# Mutations in an antibody Fv directed at a bacterial YcfA family protein

Target, a bacterial YcfA family protein: MNWPSVKARQVLAALFRLGWVEIRQCGSHKTLARTGWPNYIWAFSDGDELGRKMLSRIAKHTGLTPEDL

Starting Fv, with heavy (HC) and light (LC) chains each numbered sequentially: VH: EVQLVQSGAEVKKPGASVKVSCKASGYNFTQNIYHWVRQAPGQGLEWIGGIVDDDGIAKYRQKFQGRVTMTADTSTSTVYMELSSLRSEDTAVYYCARDAPGVSYYYTDYQQEVWGQGTLVTVSS VL: DVQVTQSPSSLSASVGDRVTITCRSSQSLQYNKGINSLSWYLHKPGKAPQLLIYEASNRESGVPDRFSGSGSGTDFTLTISSLQPEDFATYYCMQSKSEPYTFGQGTKVEIK

Co-folded model of the target and the binder:
């Protein structure tokens, strides 16, 4: 399987390693920014289990790959 | 030019449902957070819930859990709030609002919070 | 749930007066790098609420300089330095640190 099932916290940590930074937080929503990319709204709670469909959506907006996890 | 336009006033009987629409125009309908807030007569403002337009992730105030559904339709740039099992105490003006991130010096030309005009929902026998 | 409580519930004032409204939260609203998730709104009958202040102290675009916000943690203040005729309205604080987002009960500012 290209995408493992992982906790949202692990995915968020991977996004930070890719150069994403949190520029705002409002409730459970984080606005993430990276040079050369449109901002991305992170709405997941740390303990959420993210499956293939949602990881694919995140990848489209952020450039995340399975290898980054 | 940037606006949120809500559907018109509704009169409903107890036990019915209402679905209020909130159509966005003047900007891209992507990566926005929408909130629904209501004000009952003589009362303050009450947050109902919010939704992200792209992924459809919604979060609701506990007292509405099980009675409210928020959805987004990207093809029509419209968010919806449906409230079921209506009671007389649900009589209120319902507002939708697009959240602004609040980090104005990074995104000043996209930062403004936008509100719909409000939709009166009256629940009466 | 995080509760926010405004004081006073109402006040009477004259044009030109300095007006101070306080908002107290049941929990700290501070998060990452000292940012406070507190907003101030103005609301007039028949109109949508209007954001005045976000993140405790930042004025929204187009809001006059006479409006300012201050405070941190649990105690916040909205100040109107010189009240104008268009400022007679109800003011709400709102916390957005955690869902559900909660509004204060409102402060009605009336003409004396």

All structures and binding effects described here are computed predictions, not measurements.

## HC D54R, HC G102P and HC Y107F

Together, HC D54R, G102P and Y107F leave predicted binding about level with the starting design, which remains the current lead. HC Arg54 trades a backbone hydrogen bond to target Arg57 for packing against target His61. HC Pro102 gains a backbone bond to target Asn39, while HC Phe107 loses the tyrosine's contact with target Ile23. These gains and losses may cancel.

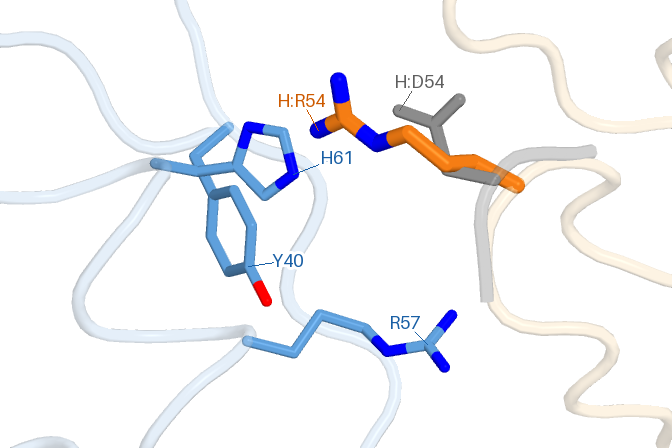
HC D54R with target Tyr40, Arg57 and His61, showing the old side chain in gray, the new in orange and target residues in blue. Here and below, any dashes link polar atoms that lie close in one sampled model; some don't hold up in repeat predictions, and the text doesn't count them.

## HC N32V, LC K97V and LC Y101F

The mutant combining HC N32V with LC K97V and Y101F is predicted to bind about as well as the current lead and is not kept. LC Phe101 still lies against target Cys26 and Gly27 but lacks the hydroxyl that bonded to the Cys26 backbone. LC Val97 loses a backbone bond to target Gly27, and HC position 32 stays peripheral. New contacts from HC Tyr105 and Tyr106 may compensate.

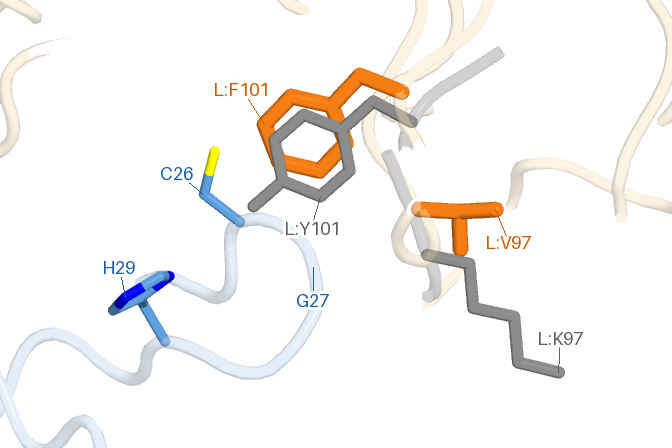
LC Y101F and K97V with target Cys26, Gly27 and His29.

## HC Q31L and LC S37L

With HC Q31L and LC S37L, predicted binding is far weaker. In the current lead, HC Gln31 rests on target Tyr40 and Ile41 and hydrogen-bonds to the Ile41 backbone, while LC Ser37 grazes target Gln25. A leucine side chain cannot supply that bond, but the mutant has no reliable modelled complex, and neither mutation can be singled out.

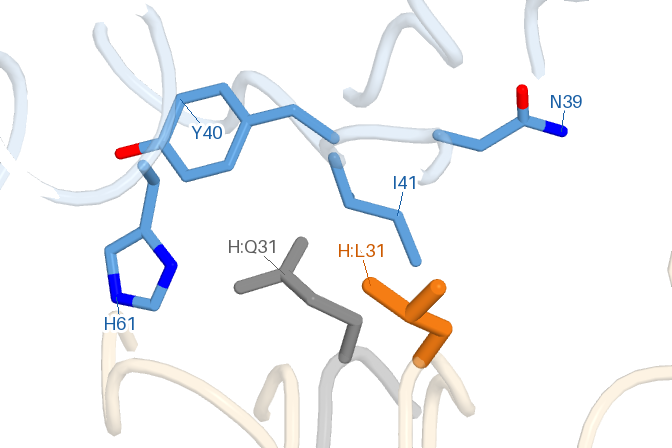
HC Q31L with target Asn39, Tyr40, Ile41 and His61.

## HC D55Q

HC D55Q makes no appreciable difference to predicted binding and is set aside. HC Asp55, in CDR-H2, only brushes target Arg57, whereas glutamine bonds to the backbones of target Ile41 and Ala43 and contacts target Phe44. The cost of stripping water from the amide may offset these gains.

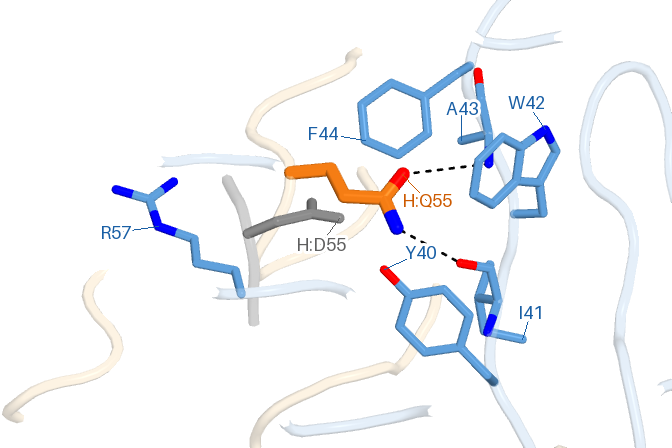
HC D55Q with target Ile41, Ala43, Phe44 and Arg57.

## HC A100V

Predicted binding is essentially unchanged by HC A100V, so alanine stays. Both residues bond to target Arg24 through their own backbone, and the larger side chain finds no new partner.

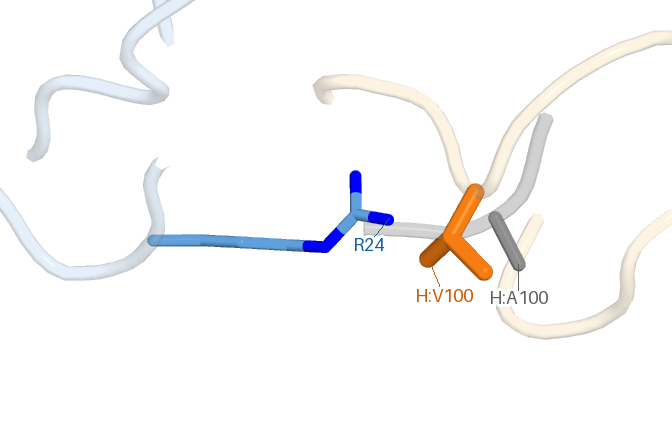
HC A100V with target Arg24.

## LC S96E

LC S96E is predicted to diminish binding. LC Ser96, in CDR-L3, shares a backbone-to-backbone hydrogen bond with target Gly27. The mutant cannot be placed confidently on the target, perhaps because such a close approach leaves little room for a long, charged side chain.

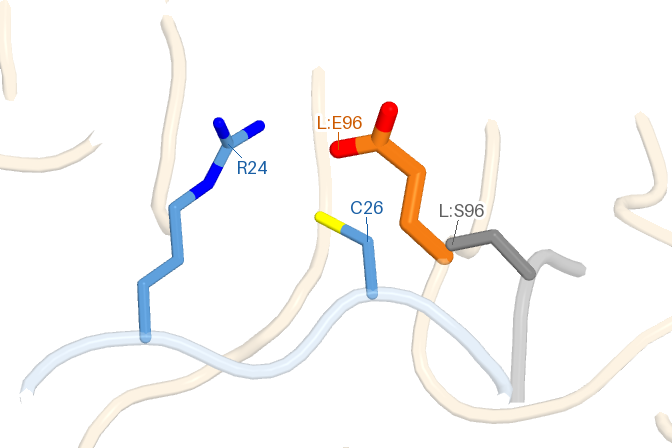
LC S96E with target Arg24 and Cys26.

## HC D55N, HC K59S and LC N32M

The mutant carrying HC D55N, HC K59S and LC N32M is predicted to bind worse. Of the original residues, only HC Lys59 is well engaged, bonding to target Ser28 and the backbone of target Ala43. Serine is probably too short to do the same, although the mutant's binding geometry is uncertain and any of the three mutations could contribute.

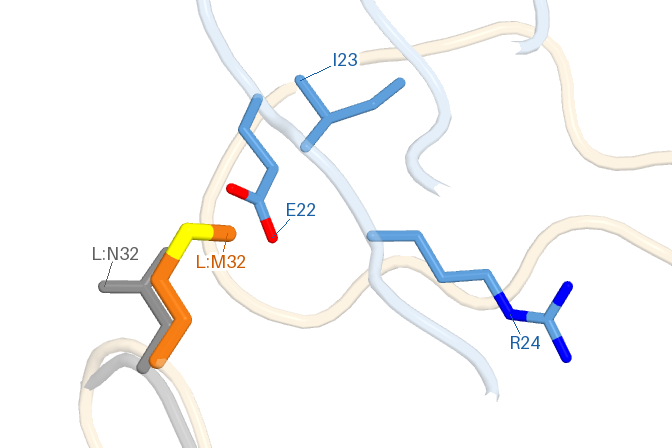
LC N32M, overlaid on the current lead's pose, with target Glu22, Ile23 and Arg24.

## HC D55V

HC D55V is predicted to boost binding, and this mutant becomes the current lead. Valine replaces the aspartate's marginal contact with target Arg57 by packing against target Met54. Nearby, HC Val52 gains contacts with target His29 and Ile41. Since glutamine's extra hydrogen bonds bring no benefit here, a compact nonpolar partner for the methionine appears to suit the site better.

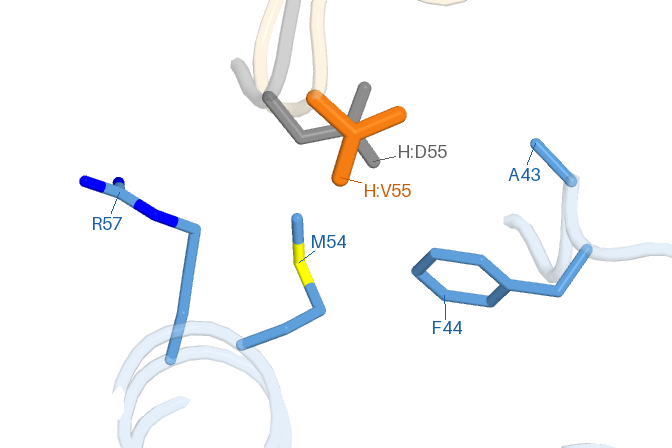
HC D55V with target Ala43, Phe44, Met54 and Arg57.

## HC D99Y

Predicted binding is weaker with HC D99Y. HC Asp99, in CDR-H3, forms a salt bridge with target Arg24, while the tyrosine finds no lasting contact in this mutant. HC Tyr106 also leaves target Trp37 and Pro38. LC Glu55 picks up a salt bridge to the arginine, apparently without making up the loss.

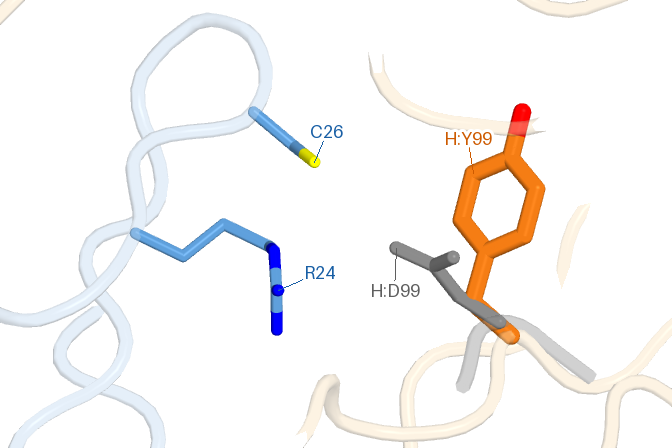
HC D99Y with target Arg24 and Cys26.

## HC Q31N and HC I33L

The CDR-H1 double mutant HC Q31N and I33L is predicted to bind better and becomes the current lead. The shorter HC Asn31 gives up target His61 but preserves the packing on target Tyr40 and Ile41 and the bond to the Ile41 backbone. HC Leu33 keeps target His29 and releases Ile41. Elsewhere, LC Glu55 gains a salt bridge to target Arg24. These mixed changes do not clearly explain the improvement.

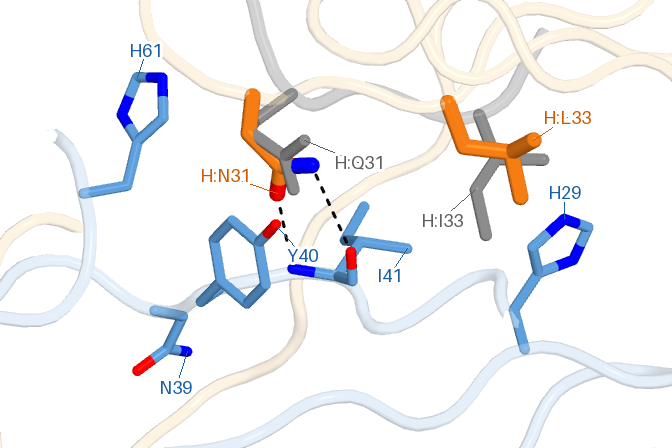
HC Q31N and I33L with target His29, Tyr40, Ile41 and His61.

## LC Y101L

With LC Y101L, predicted binding is stronger, and the mutation is carried forward. Leucine still sits against target Cys26 but loses the tyrosine's bond to that backbone and its contact with target Gly27. HC Leu33 now reaches target Cys26 too, suggesting that the smaller side chain lets both chains close around the cysteine.

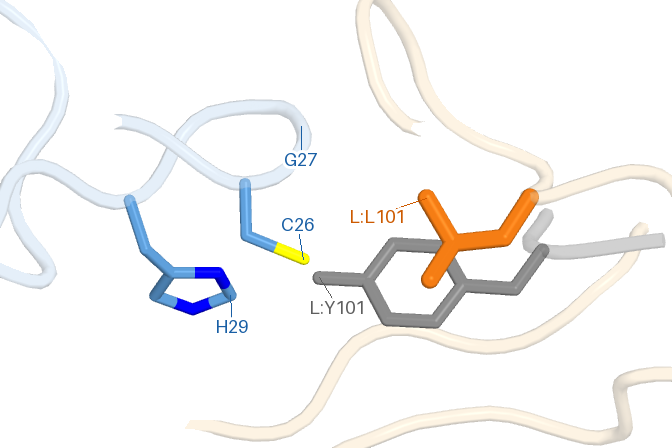
LC Y101L with target Cys26, Gly27 and His29.

## HC D99S

The HC D99S mutant is predicted to bind worse than the current lead. Serine removes the salt bridge to target Arg24 and offers no stable contact in exchange, while LC Glu99 loses contacts with target Ser28. Giving up the charge pair without a replacement again appears costly.

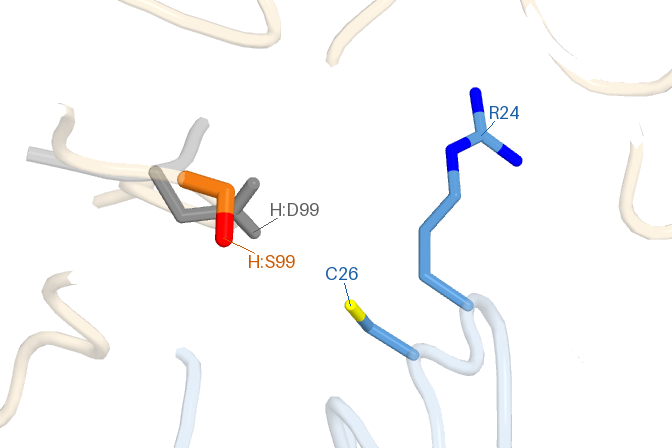
HC D99S with target Arg24 and Cys26.

## HC D99Y, HC V103Y and LC K97L

Combining HC D99Y, HC V103Y and LC K97L is predicted to boost binding, and all three enter the current lead. The salt bridge is lost, but HC Tyr99 now bonds to the backbone of target Gln25 and packs against target Cys26 and Ile41, while LC Tyr54 engages target Arg24. HC Tyr103 adds contact with target Ile23, and both it and LC Leu97 retain their backbone bonds. The contrast with HC D99Y alone suggests that this tyrosine depends on its surroundings, whether the accompanying mutations or those adopted in between.

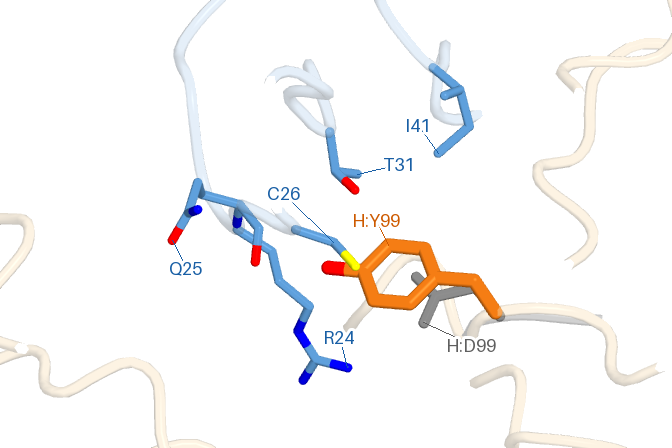
HC D99Y with target Arg24, Gln25, Cys26, Thr31 and Ile41.

## HC S104G

HC S104G leaves predicted binding much the same and is not adopted. Serine and glycine both only skim the target near Asn39, so this CDR-H3 side chain probably contributes little.

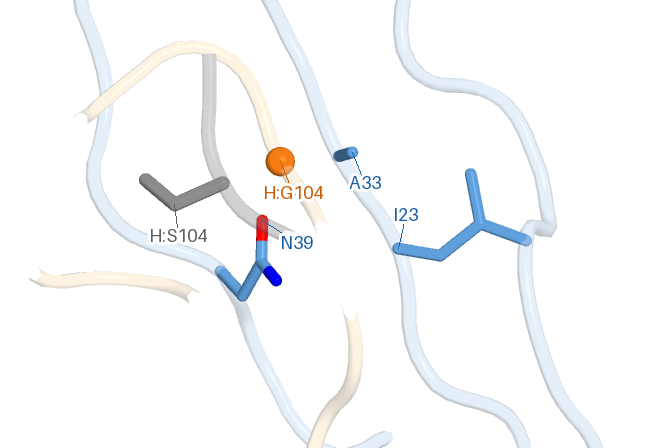
HC S104G with target Ile23, Ala33 and Asn39.

## HC N31E, HC D54T and HC Y103G

The mutant with HC N31E, D54T and Y103G is predicted to bind far worse. HC Glu31, lacking an amide donor, loses the bond to the backbone of target Ile41. HC Thr54 loses the aspartate's hydrogen bond and packing with target His61, and HC Gly103 lets go of target Ile23 and Asn39. The share of each loss cannot be separated.

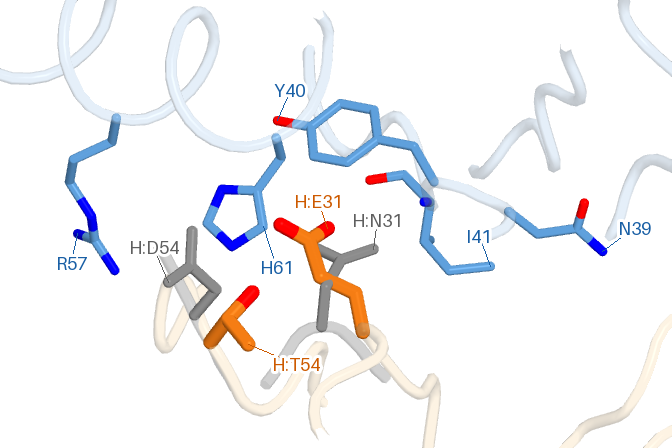
HC N31E and D54T with target Tyr40, Ile41, Arg57 and His61.

## HC Y103I

Predicted binding holds steady with HC Y103I, and tyrosine is retained. Isoleucine keeps the backbone bond to target Asn39 but not the contact with target Ile23. The ring seems dispensable, perhaps because HC Gly102 and Tyr107 gain contacts nearby.

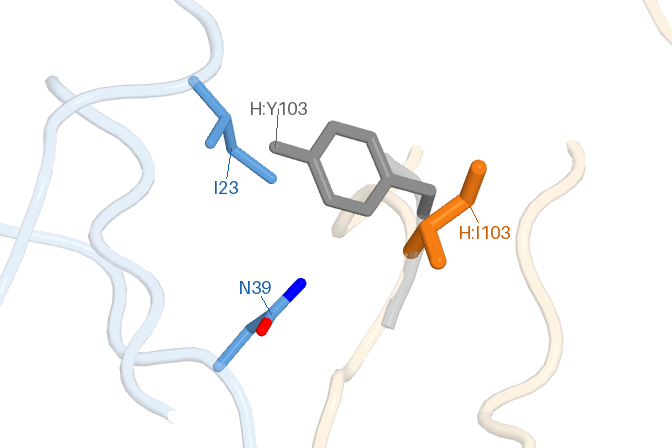
HC Y103I with target Ile23 and Asn39.

## HC Q112M

HC Q112M has little effect on predicted binding and is not kept. Methionine reaches target Arg24, where glutamine had no persistent contact. However, HC Tyr99 and Tyr103 lose their hydrogen bonds to target Gln25 and Asn39, which may cancel the gain.

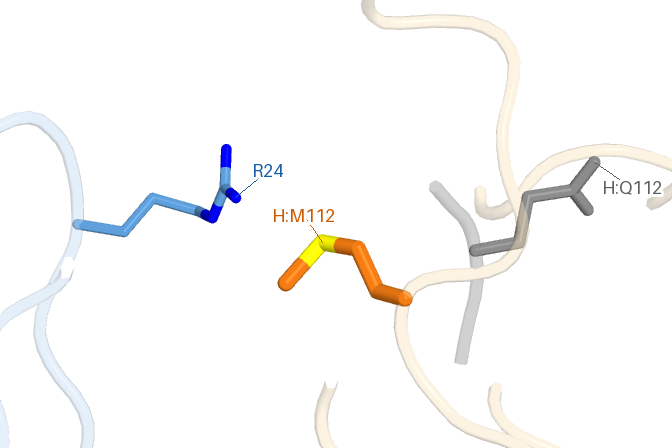
HC Q112M with target Arg24.

## HC I57Y, HC Y103V and LC L101Y

HC I57Y, together with the reversions HC Y103V and LC L101Y, is predicted to diminish binding sharply. HC Tyr57 keeps target Phe44 but loses Ala43, and HC Val103 retains only a glancing contact with target Ile23. LC Tyr101 recovers its bond to target Cys26, while HC Tyr99 loses its bond to target Gln25. Two tyrosines may crowd the cysteine, although no mutation is isolated here.

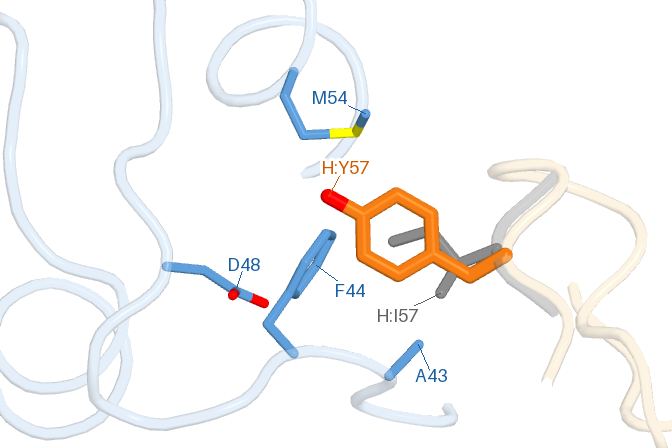
HC I57Y with target Ala43, Phe44, Asp48 and Met54.

## Final design and target preferences

The best design carries HC Q31N, I33L, D55V, D99Y and V103Y with LC K97L and Y101L. Its predicted binding is far stronger than that of the starting Fv, and its interface is modelled with confidence.

Final sequence: VH: EVQLVQSGAEVKKPGASVKVSCKASGYNFTNNLYHWVRQAPGQGLEWIGGIVDDVGIAKYRQKFQGRVTMTADTSTSTVYMELSSLRSEDTAVYYCARYAPGYSYYYTDYQQEVWGQGTLVTVSS VL: DVQVTQSPSSLSASVGDRVTITCRSSQSLQYNKGINSLSWYLHKPGKAPQLLIYEASNRESGVPDRFSGSGSGTDFTLTISSLQPEDFATYYCMQSLSEPLTFGQGTKVEIK

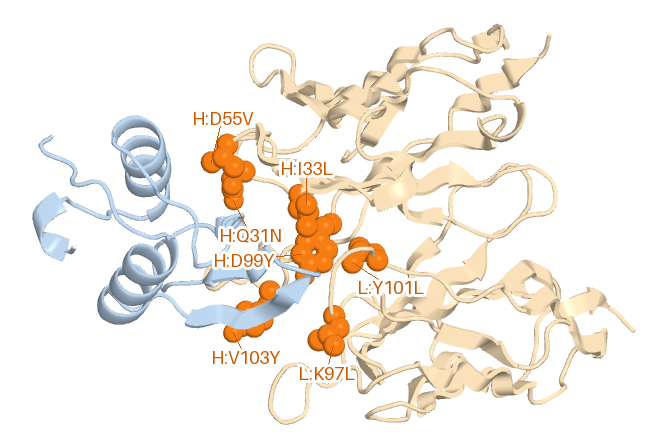
The final complex, with the target in pale blue, the binder in pale orange and side chains that differ from the start as orange spheres.

The predictions most clearly favor modest aliphatic side chains at two sites, each supported by a single mutation: HC Val55 against target Met54 and LC Leu101 against target Cys26. HC Leu33 and Ile57 supply further nonpolar packing, while HC Tyr105 and Tyr106 cover target Ala33 through Pro38. Combined mutants suggest, less firmly, keeping an amide at HC 31 for the backbone of target Ile41, HC Asp54 for target His61 and HC Lys59 for target Ser28. HC 103 accepts tyrosine or isoleucine, both holding a backbone bond to target Asn39.

At HC 99, the predictions favor an engaged side chain: aspartate paired with target Arg24, or tyrosine where its surroundings let it reach target Cys26 and Ile41. They disfavor leaving that position without a partner, and placing glutamate at LC 96, where a small serine lies close to target Gly27. Extra hydrogen bonds alone do not reliably strengthen predicted binding.